Side-chain swaps in a minibinder against an archaeal Peptidase P60

The binder covered a patch of Peptidase P60, from Archaea, made up of an exposed strand, the adjoining loops and the start of a helix. Aromatic and aliphatic side chains lay there among charged ones. None of the binders was made or assayed, and all structures and outcomes were computed.

Target sequence, possibly a single domain: MIRREEIVREAREWIGTPYRHQGRVKGVGCDCAGLIIGIAHSLGISTFDYRHYSRQPDASVLLSLCDEYLDRVDSLDAALPGDVLIFLIRRQPIHMGILTEKGTVIHVWPSVGKVVEHILDEKWRRRIYRVYRYKEVI

Starting binder, 73 residues: QKLSLRERLEAALKKAGLDSNSSITDIARVAYKLFGDDADILAGYDEKNQVFLFVAAKNEDGEPESFIYKIKQ

Predicted complex (target, then binder):
Amino acid sequence: MIRREEIVREAREWIGTPYRHQGRVKGVGCDCAGLIIGIAHSLGISTFDYRHYSRQPDASVLLSLCDEYLDRVDSLDAALPGDVLIFLIRRQPIHMGILTEKGTVIHVWPSVGKVVEHILDEKWRRRIYRVYRYKEVI
Amino acid sequence: QKLSLRERLEAALKKAGLDSNSSITDIARVAYKLFGDDADILAGYDEKNQVFLFVAAKNEDGEPESFIYKIKQ
């Protein structure tokens, strides 16, 4: 049983973590999946890990894993702090981050090079493809 | 002479009477106008609460280029 505030607080501790392909370690390195997985590990929500992916994201694999290990939220309007947002990048649903109570997103972008808190404008809000939720969240 | 994306943004901000002390909203507006809809523009802040604008677009050679513009807040 994990509160939404705990997920966001944990995600904020990852801000500054360098980008590393398949990294899972706070302060040392993560990619976008590694951030989502690493938060779950830190909070004891799951021991799940998956490493069979390249630097070229595969949308079908990503969504399939999200469908299996997270709960899909019915609509974008039902998103709450602590939820995992999936973004379209060049029309491909291949990027993810954590929604905050400020309406920002915590995520790691490779060319930015580290985990940051993203201030969403309308163009970025339109890229939101799907919302997922960690299991056992209240 | 070919200018970097950063140099182009700085020149456009100066012409608009803006600089790194201006609001993120005003700076982002100039960047969107300058680089167009195909650019990736991301406003955010880092672990030191540094406000920044990330820009990725094609440069004057048509090749991908990106930079981080630090905003003094």

The binder's first strand paired with the target's backbone at Glu117 and Ile119, with its second strand and second helix making contacts nearby. Each mutant was built on the running best, initially the starting binder, and compared with it.

1. A28D replaced an alanine in the binder's second helix that had no consistent contact with the target. Predicted affinity was essentially unchanged, and the swap was not kept. Asp28 lay near the like charge of target Asp121. Binder Tyr32 and Asp37 traded their polar bonds to Asp121 and Lys123 for bonds to target Arg126, which may have offset any repulsion.

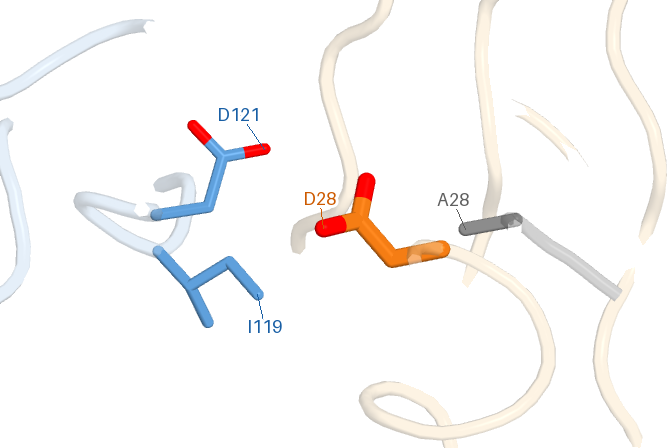
A28D beside target Ile119 and Asp121, with the old side chain in gray, the new one in orange and target residues in blue. In every panel, a dashed line is a polar contact in that particular model; the text goes by what most predictions agree on, which may be fewer bonds.

2. Y32L removed a helix tyrosine that hydrogen-bonded to target Asp121 and rested against both Asp121 and Lys123. The predicted loss was large, and the mutant could not be placed reliably on the target. Leucine has neither the hydroxyl nor the broad ring, so it was probably a poor match for these charged neighbors.

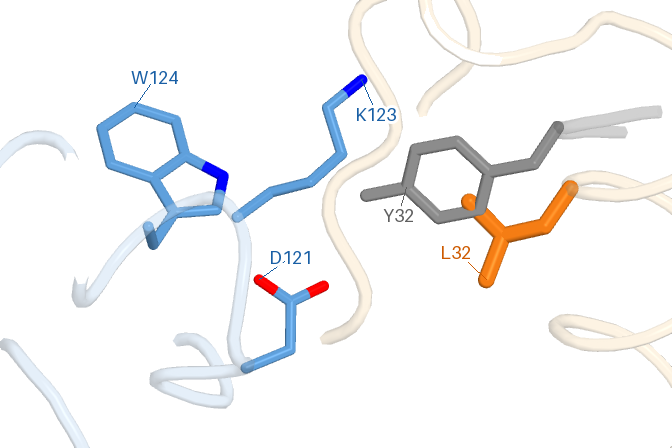
Y32L with target Asp121, Lys123 and Trp124.

3. L42F enlarged a first-strand residue that lay against target His118. The mutant was about level by the score, and Leu42 stayed. The ring reached target His107, Trp109, Val112, Val116, His118 and Trp124, showing that there was room here, but the added contacts did not explain why the prediction stood still.

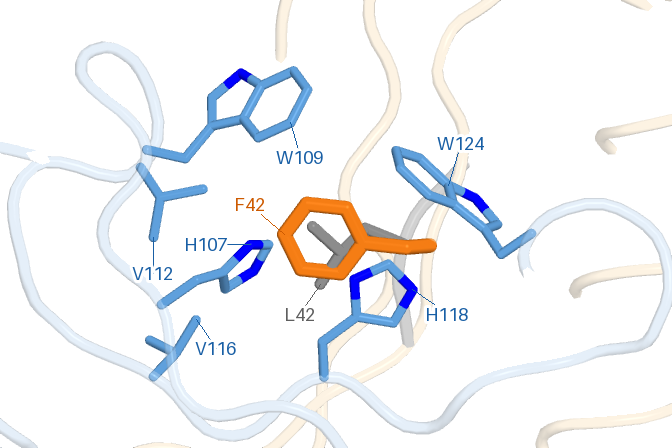
L42F among target His107, Trp109, Val112, Val116, His118 and Trp124.

4. E47D shortened a loop glutamate that touched target Ile15 and Gly16 and formed a salt bridge with Lys114. Predicted affinity fell. Asp47 retained all of these contacts, so they offered no explanation, although the shorter side chain may have reached its partners with less favorable geometry.

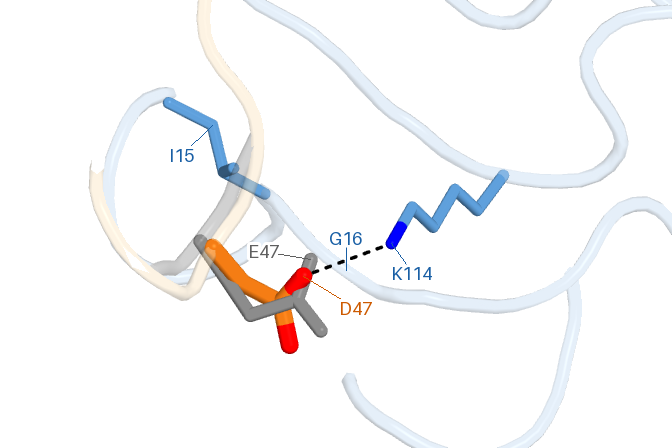
E47D with target Ile15, Gly16 and Lys114.

5. L42I exchanged the leucine next to target His118 for its isomer. The modelled interface improved, and this mutant became the running best. Ile42 kept His118 and added target Trp109 and Trp124. Since phenylalanine had reached these rings without benefit, shape probably mattered more than extent of contact. Isoleucine's β-branched side chain also suits a strand.

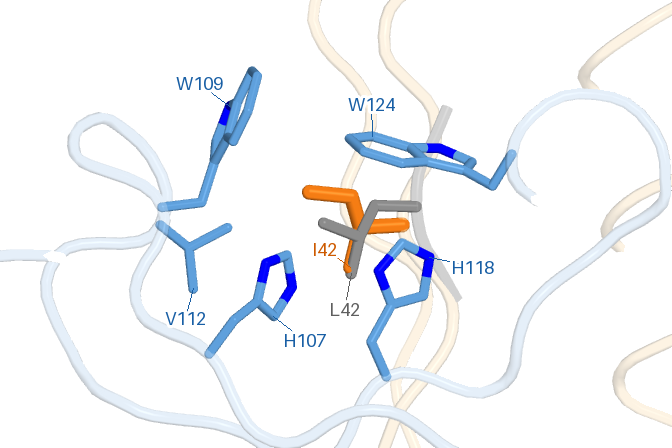
L42I among target His107, Trp109, Val112, His118 and Trp124.

6. D46A+E47N+F52M altered the two acids paired with target Lys114, of which Glu47 also touched Ile15 and Gly16, and the second-strand phenylalanine on target Val116. By the model, the mutant was far less likely to bind, and no dependable complex emerged. The loss of both charges, of the ring, or of all three could have been responsible.

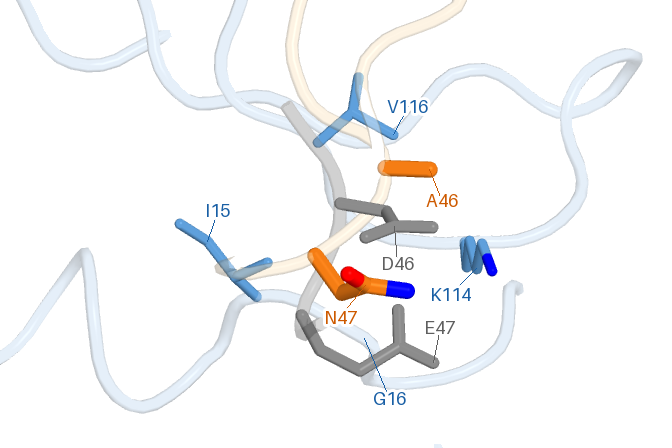
D46A+E47N near target Ile15, Gly16, Lys114 and Val116.

7. G44E put a side chain on a first-strand glycine that only grazed target Glu117, His118 and Ile119. Predicted affinity fell steeply, leaving the binder without a credible placement. Gly44 lay between the two residues that paired with the target's backbone, where a long, charged side chain probably could not fit.

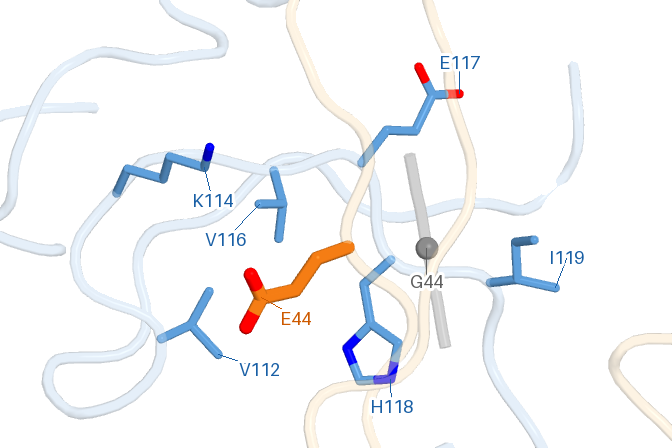
G44E, laid onto the earlier design's pose, with target Val116, Glu117, His118 and Ile119.

8. I24M+Y32R+K58P changed a helix isoleucine that brushed target Ile119, the tyrosine on Asp121 and Lys123, and a second-strand lysine with no lasting target contact. The mutant was far inferior by the score. Met24 settled against Ile119, while Arg32 touched Lys123 but lost Asp121. That loss was one plausible cause, and strand disruption by proline, which has no backbone NH, was another.

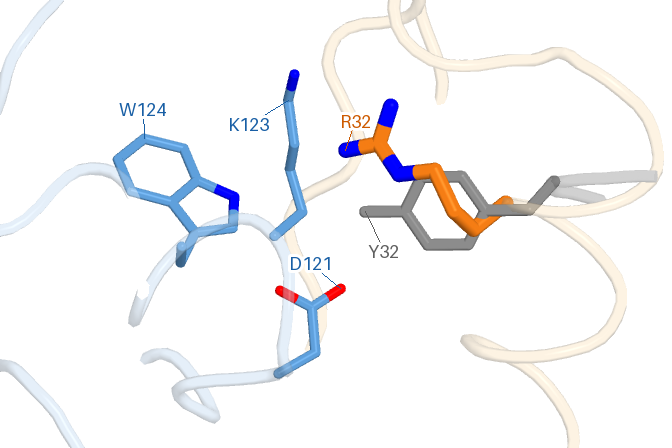
Y32R with target Asp121, Lys123 and Trp124.

9. I41M+A43L+G44A modified the first strand, where the backbones of Ile41 and Ala43 bonded to target Trp124 and Ile119, and Gly44 lightly touched Glu117 to Ile119. A large predicted loss followed. The binder shifted, so that Ala44 took over the bond to Ile119 and Ile42 the bond to Trp124. Met41 now lay on Trp109 and Trp124 and Leu43 on His118, while Ile42 lost its packing against all three. The added bulk may have pushed the strand out of register, though no single swap could be blamed.

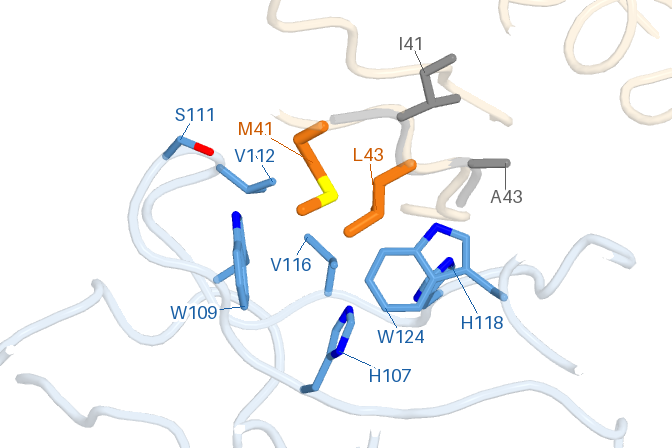
A43L+I41M, with the old binder laid onto the new pose, near target Trp109, His118 and Trp124.

10. G44D+E47Q+F54I replaced the glycine skimming target Glu117 to Ile119, the glutamate at Ile15, Gly16 and Lys114, and a second-strand phenylalanine on Ser111 and Val112. The modelled interface deteriorated severely, and the binder's position became uncertain. An acid at position 44 recalled G44E, but the neutralized glutamate and missing ring may also have contributed.

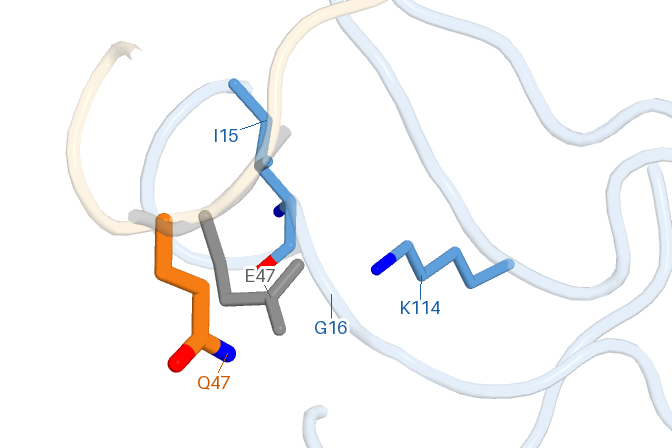
E47Q, laid onto the earlier design's pose, with target Ile15, Gly16 and Lys114.

11. A43Q lengthened the residue whose backbone paired with target Ile119. This swap alone made the binder much less likely to bind, by the model, and no trustworthy arrangement was found. Glutamine can make the same backbone bonds, so its size or polarity was the likelier obstacle.

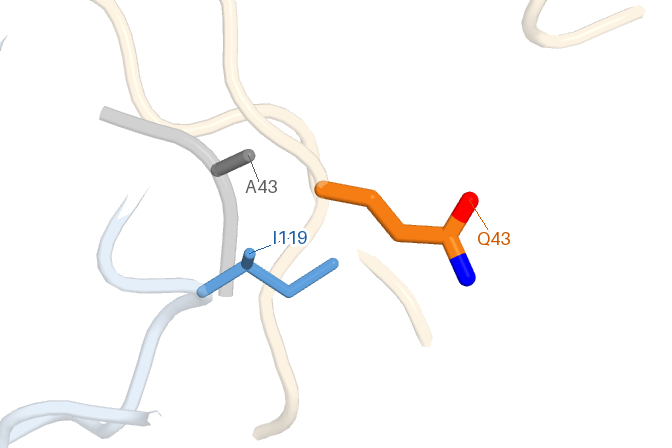
A43Q beside target Ile119.

12. D40E+I41R+F52M involved an aspartate in marginal contact with target Trp109 and Arg127, the isoleucine whose backbone bonded to Trp124, and the phenylalanine on Val116. Predicted affinity dropped sharply, with no well-defined complex. A charge at position 41 might have unsettled the strand, and F52M had also appeared in mutant 6, but neither was tested alone.

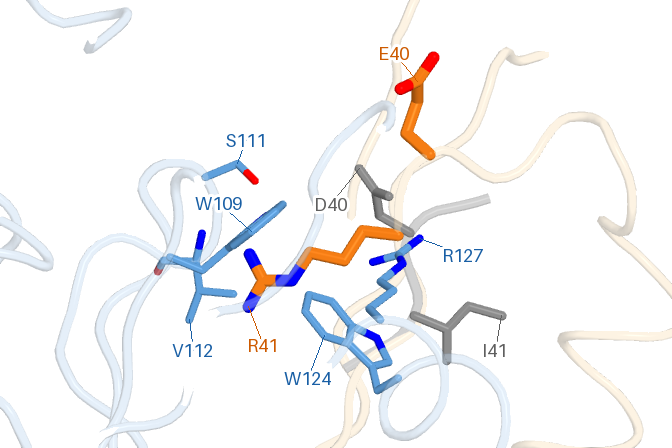
I41R+D40E, laid onto the earlier design's pose, near target Trp109, Trp124 and Arg127.

13. A43L+F52T+F54Y changed the alanine paired with target Ile119 and the phenylalanines on Val116 and on Ser111 and Val112. The outcome was a heavy predicted loss, without a reliable binding mode. Crowding at position 43 would agree with A43Q, although the more polar second strand could also have covered the target's valines poorly.

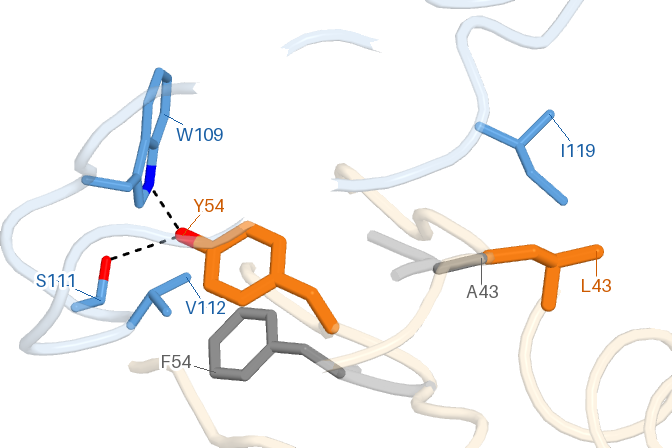
A43L+F54Y with target Trp109, Ser111, Val112 and Ile119.

14. F52I substituted an aliphatic side chain for the ring on target Val116. By the score, the mutant was greatly inferior. Ile52 hardly reached Val116, and binder Asp46 lost its salt bridge to Lys114. Hydrophobicity alone seemed insufficient here, and the reach of the ring was probably needed.

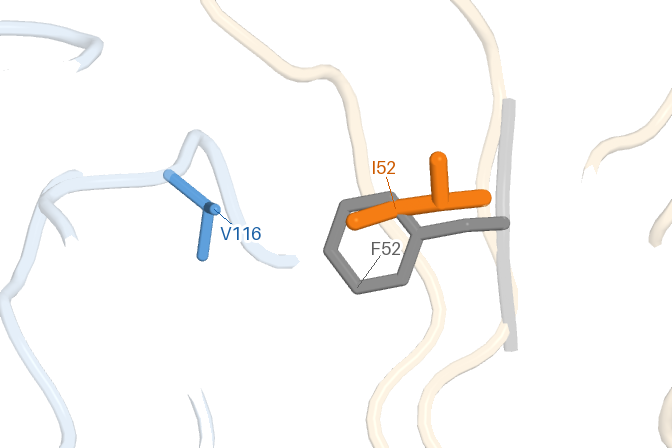
F52I beside target Val116.

15. Y32K placed a positive charge where tyrosine had bonded to target Asp121 and lain along Lys123. The modelled interface deteriorated, though less than with leucine. Lys32 formed a salt bridge with Asp121 but no longer touched Lys123. A polar link to Asp121 thus appeared useful, but did not make up for the tyrosine.

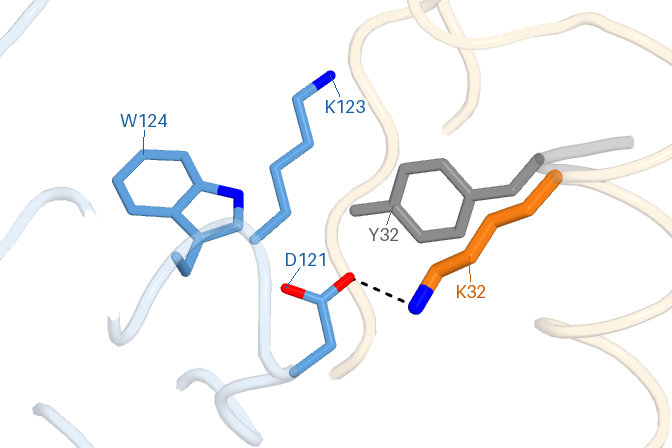
Y32K with target Asp121, Lys123 and Trp124.

16. A28D+V51A+I68T changed residues in the second helix, second strand and third strand, none in steady contact with the target. Predicted affinity rose, and all three swaps entered the running best. Asp28 lay against target Ile119 and Asp121 despite the like charge, while Ala51 and Thr68 still made no regular contact. Binder Ile24 and Ala43 gained packing on Ile119, and Ile42 on Val112, whereas Tyr45 left Ile119 and Asp46 lost its salt bridge. The binder may have seated itself more snugly, but A28D alone had been neutral in the starting binder, and the gain could not be assigned to one swap.

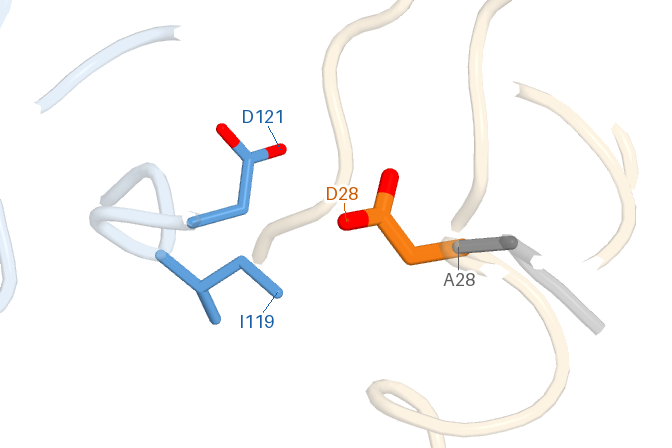
A28D beside target Ile119 and Asp121.

17. I42V+Y45L+E47V altered the isoleucine on target Trp109, Val112, His118 and Trp124, the tyrosine whose backbone paired with Glu117, and the glutamate at Ile15, Gly16 and Lys114. The model made this mutant far less likely to bind and gave it no convincing position. Thinner packing at position 42 and removal of the remaining salt bridge to Lys114 were both possible reasons.

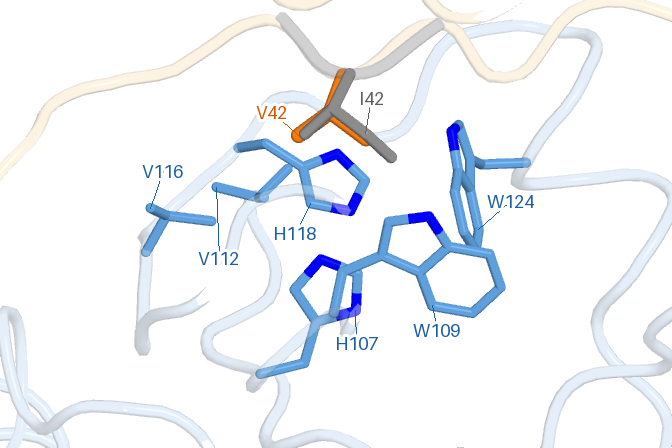
I42V among target His107, Trp109, Val112, Val116, His118 and Trp124.

18. I42W+Y45A+F52Y changed the same isoleucine in its largely aromatic pocket, the tyrosine paired with target Glu117, and the phenylalanine on Val116. The predicted loss was again large, and the complex was poorly defined. Tryptophan may have overfilled a site that had tolerated phenylalanine, but the other swaps could not be excluded.

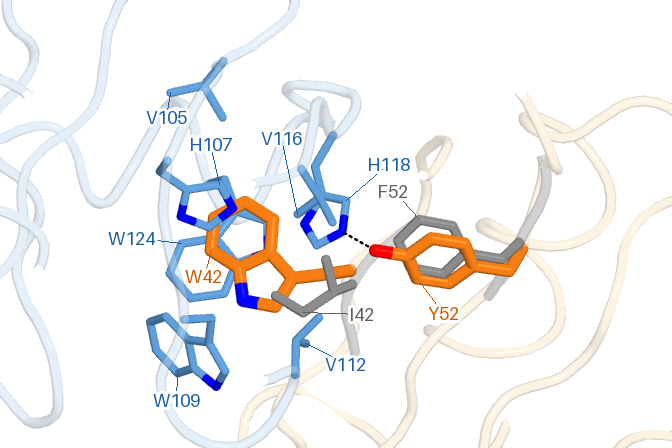
I42W+F52Y among target His107, Trp109, Val112, Val116, His118 and Trp124.

The overall best was mutant 16, carrying A28D+L42I+V51A+I68T. It was far superior to the starting binder by the score, and its interface was modelled with confidence.

Final binder: QKLSLRERLEAALKKAGLDSNSSITDIDRVAYKLFGDDADIIAGYDEKNQAFLFVAAKNEDGEPESFTYKIKQ

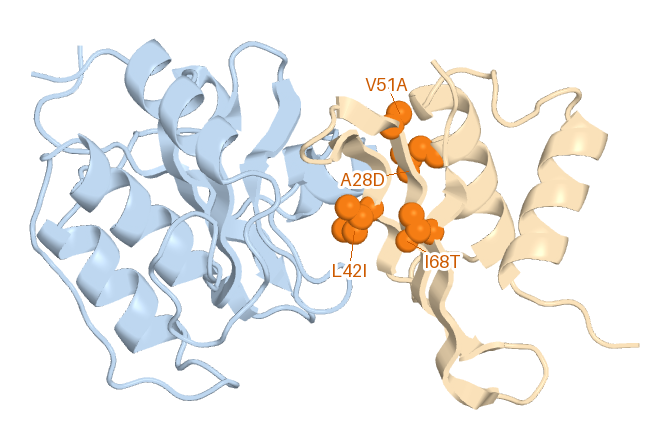
The final complex, with the target in pale blue, the binder in pale orange and side chains that differ from the start as orange spheres.

For this target, the predictions favored a binder strand that paired through Ala43 and Tyr45 with target Ile119 and Glu117, with Ile41 bonding to Trp124. They favored small residues at binder positions 43 and 44, and isoleucine at 42 against target Trp109, Val112, His118 and Trp124. Around this strand they preferred Phe52 on target Val116, Tyr32 across Asp121 and Lys123, and the full length of Glu47 at Lys114. Phe54 on target Ser111 and Val112 was retained but never varied alone, and Asp28, Ala51 and Thr68 were supported only as a set. The changes to avoid, by the model, were long side chains at 43 or 44, removal of the rings at 32 or 52, and shortening of Glu47.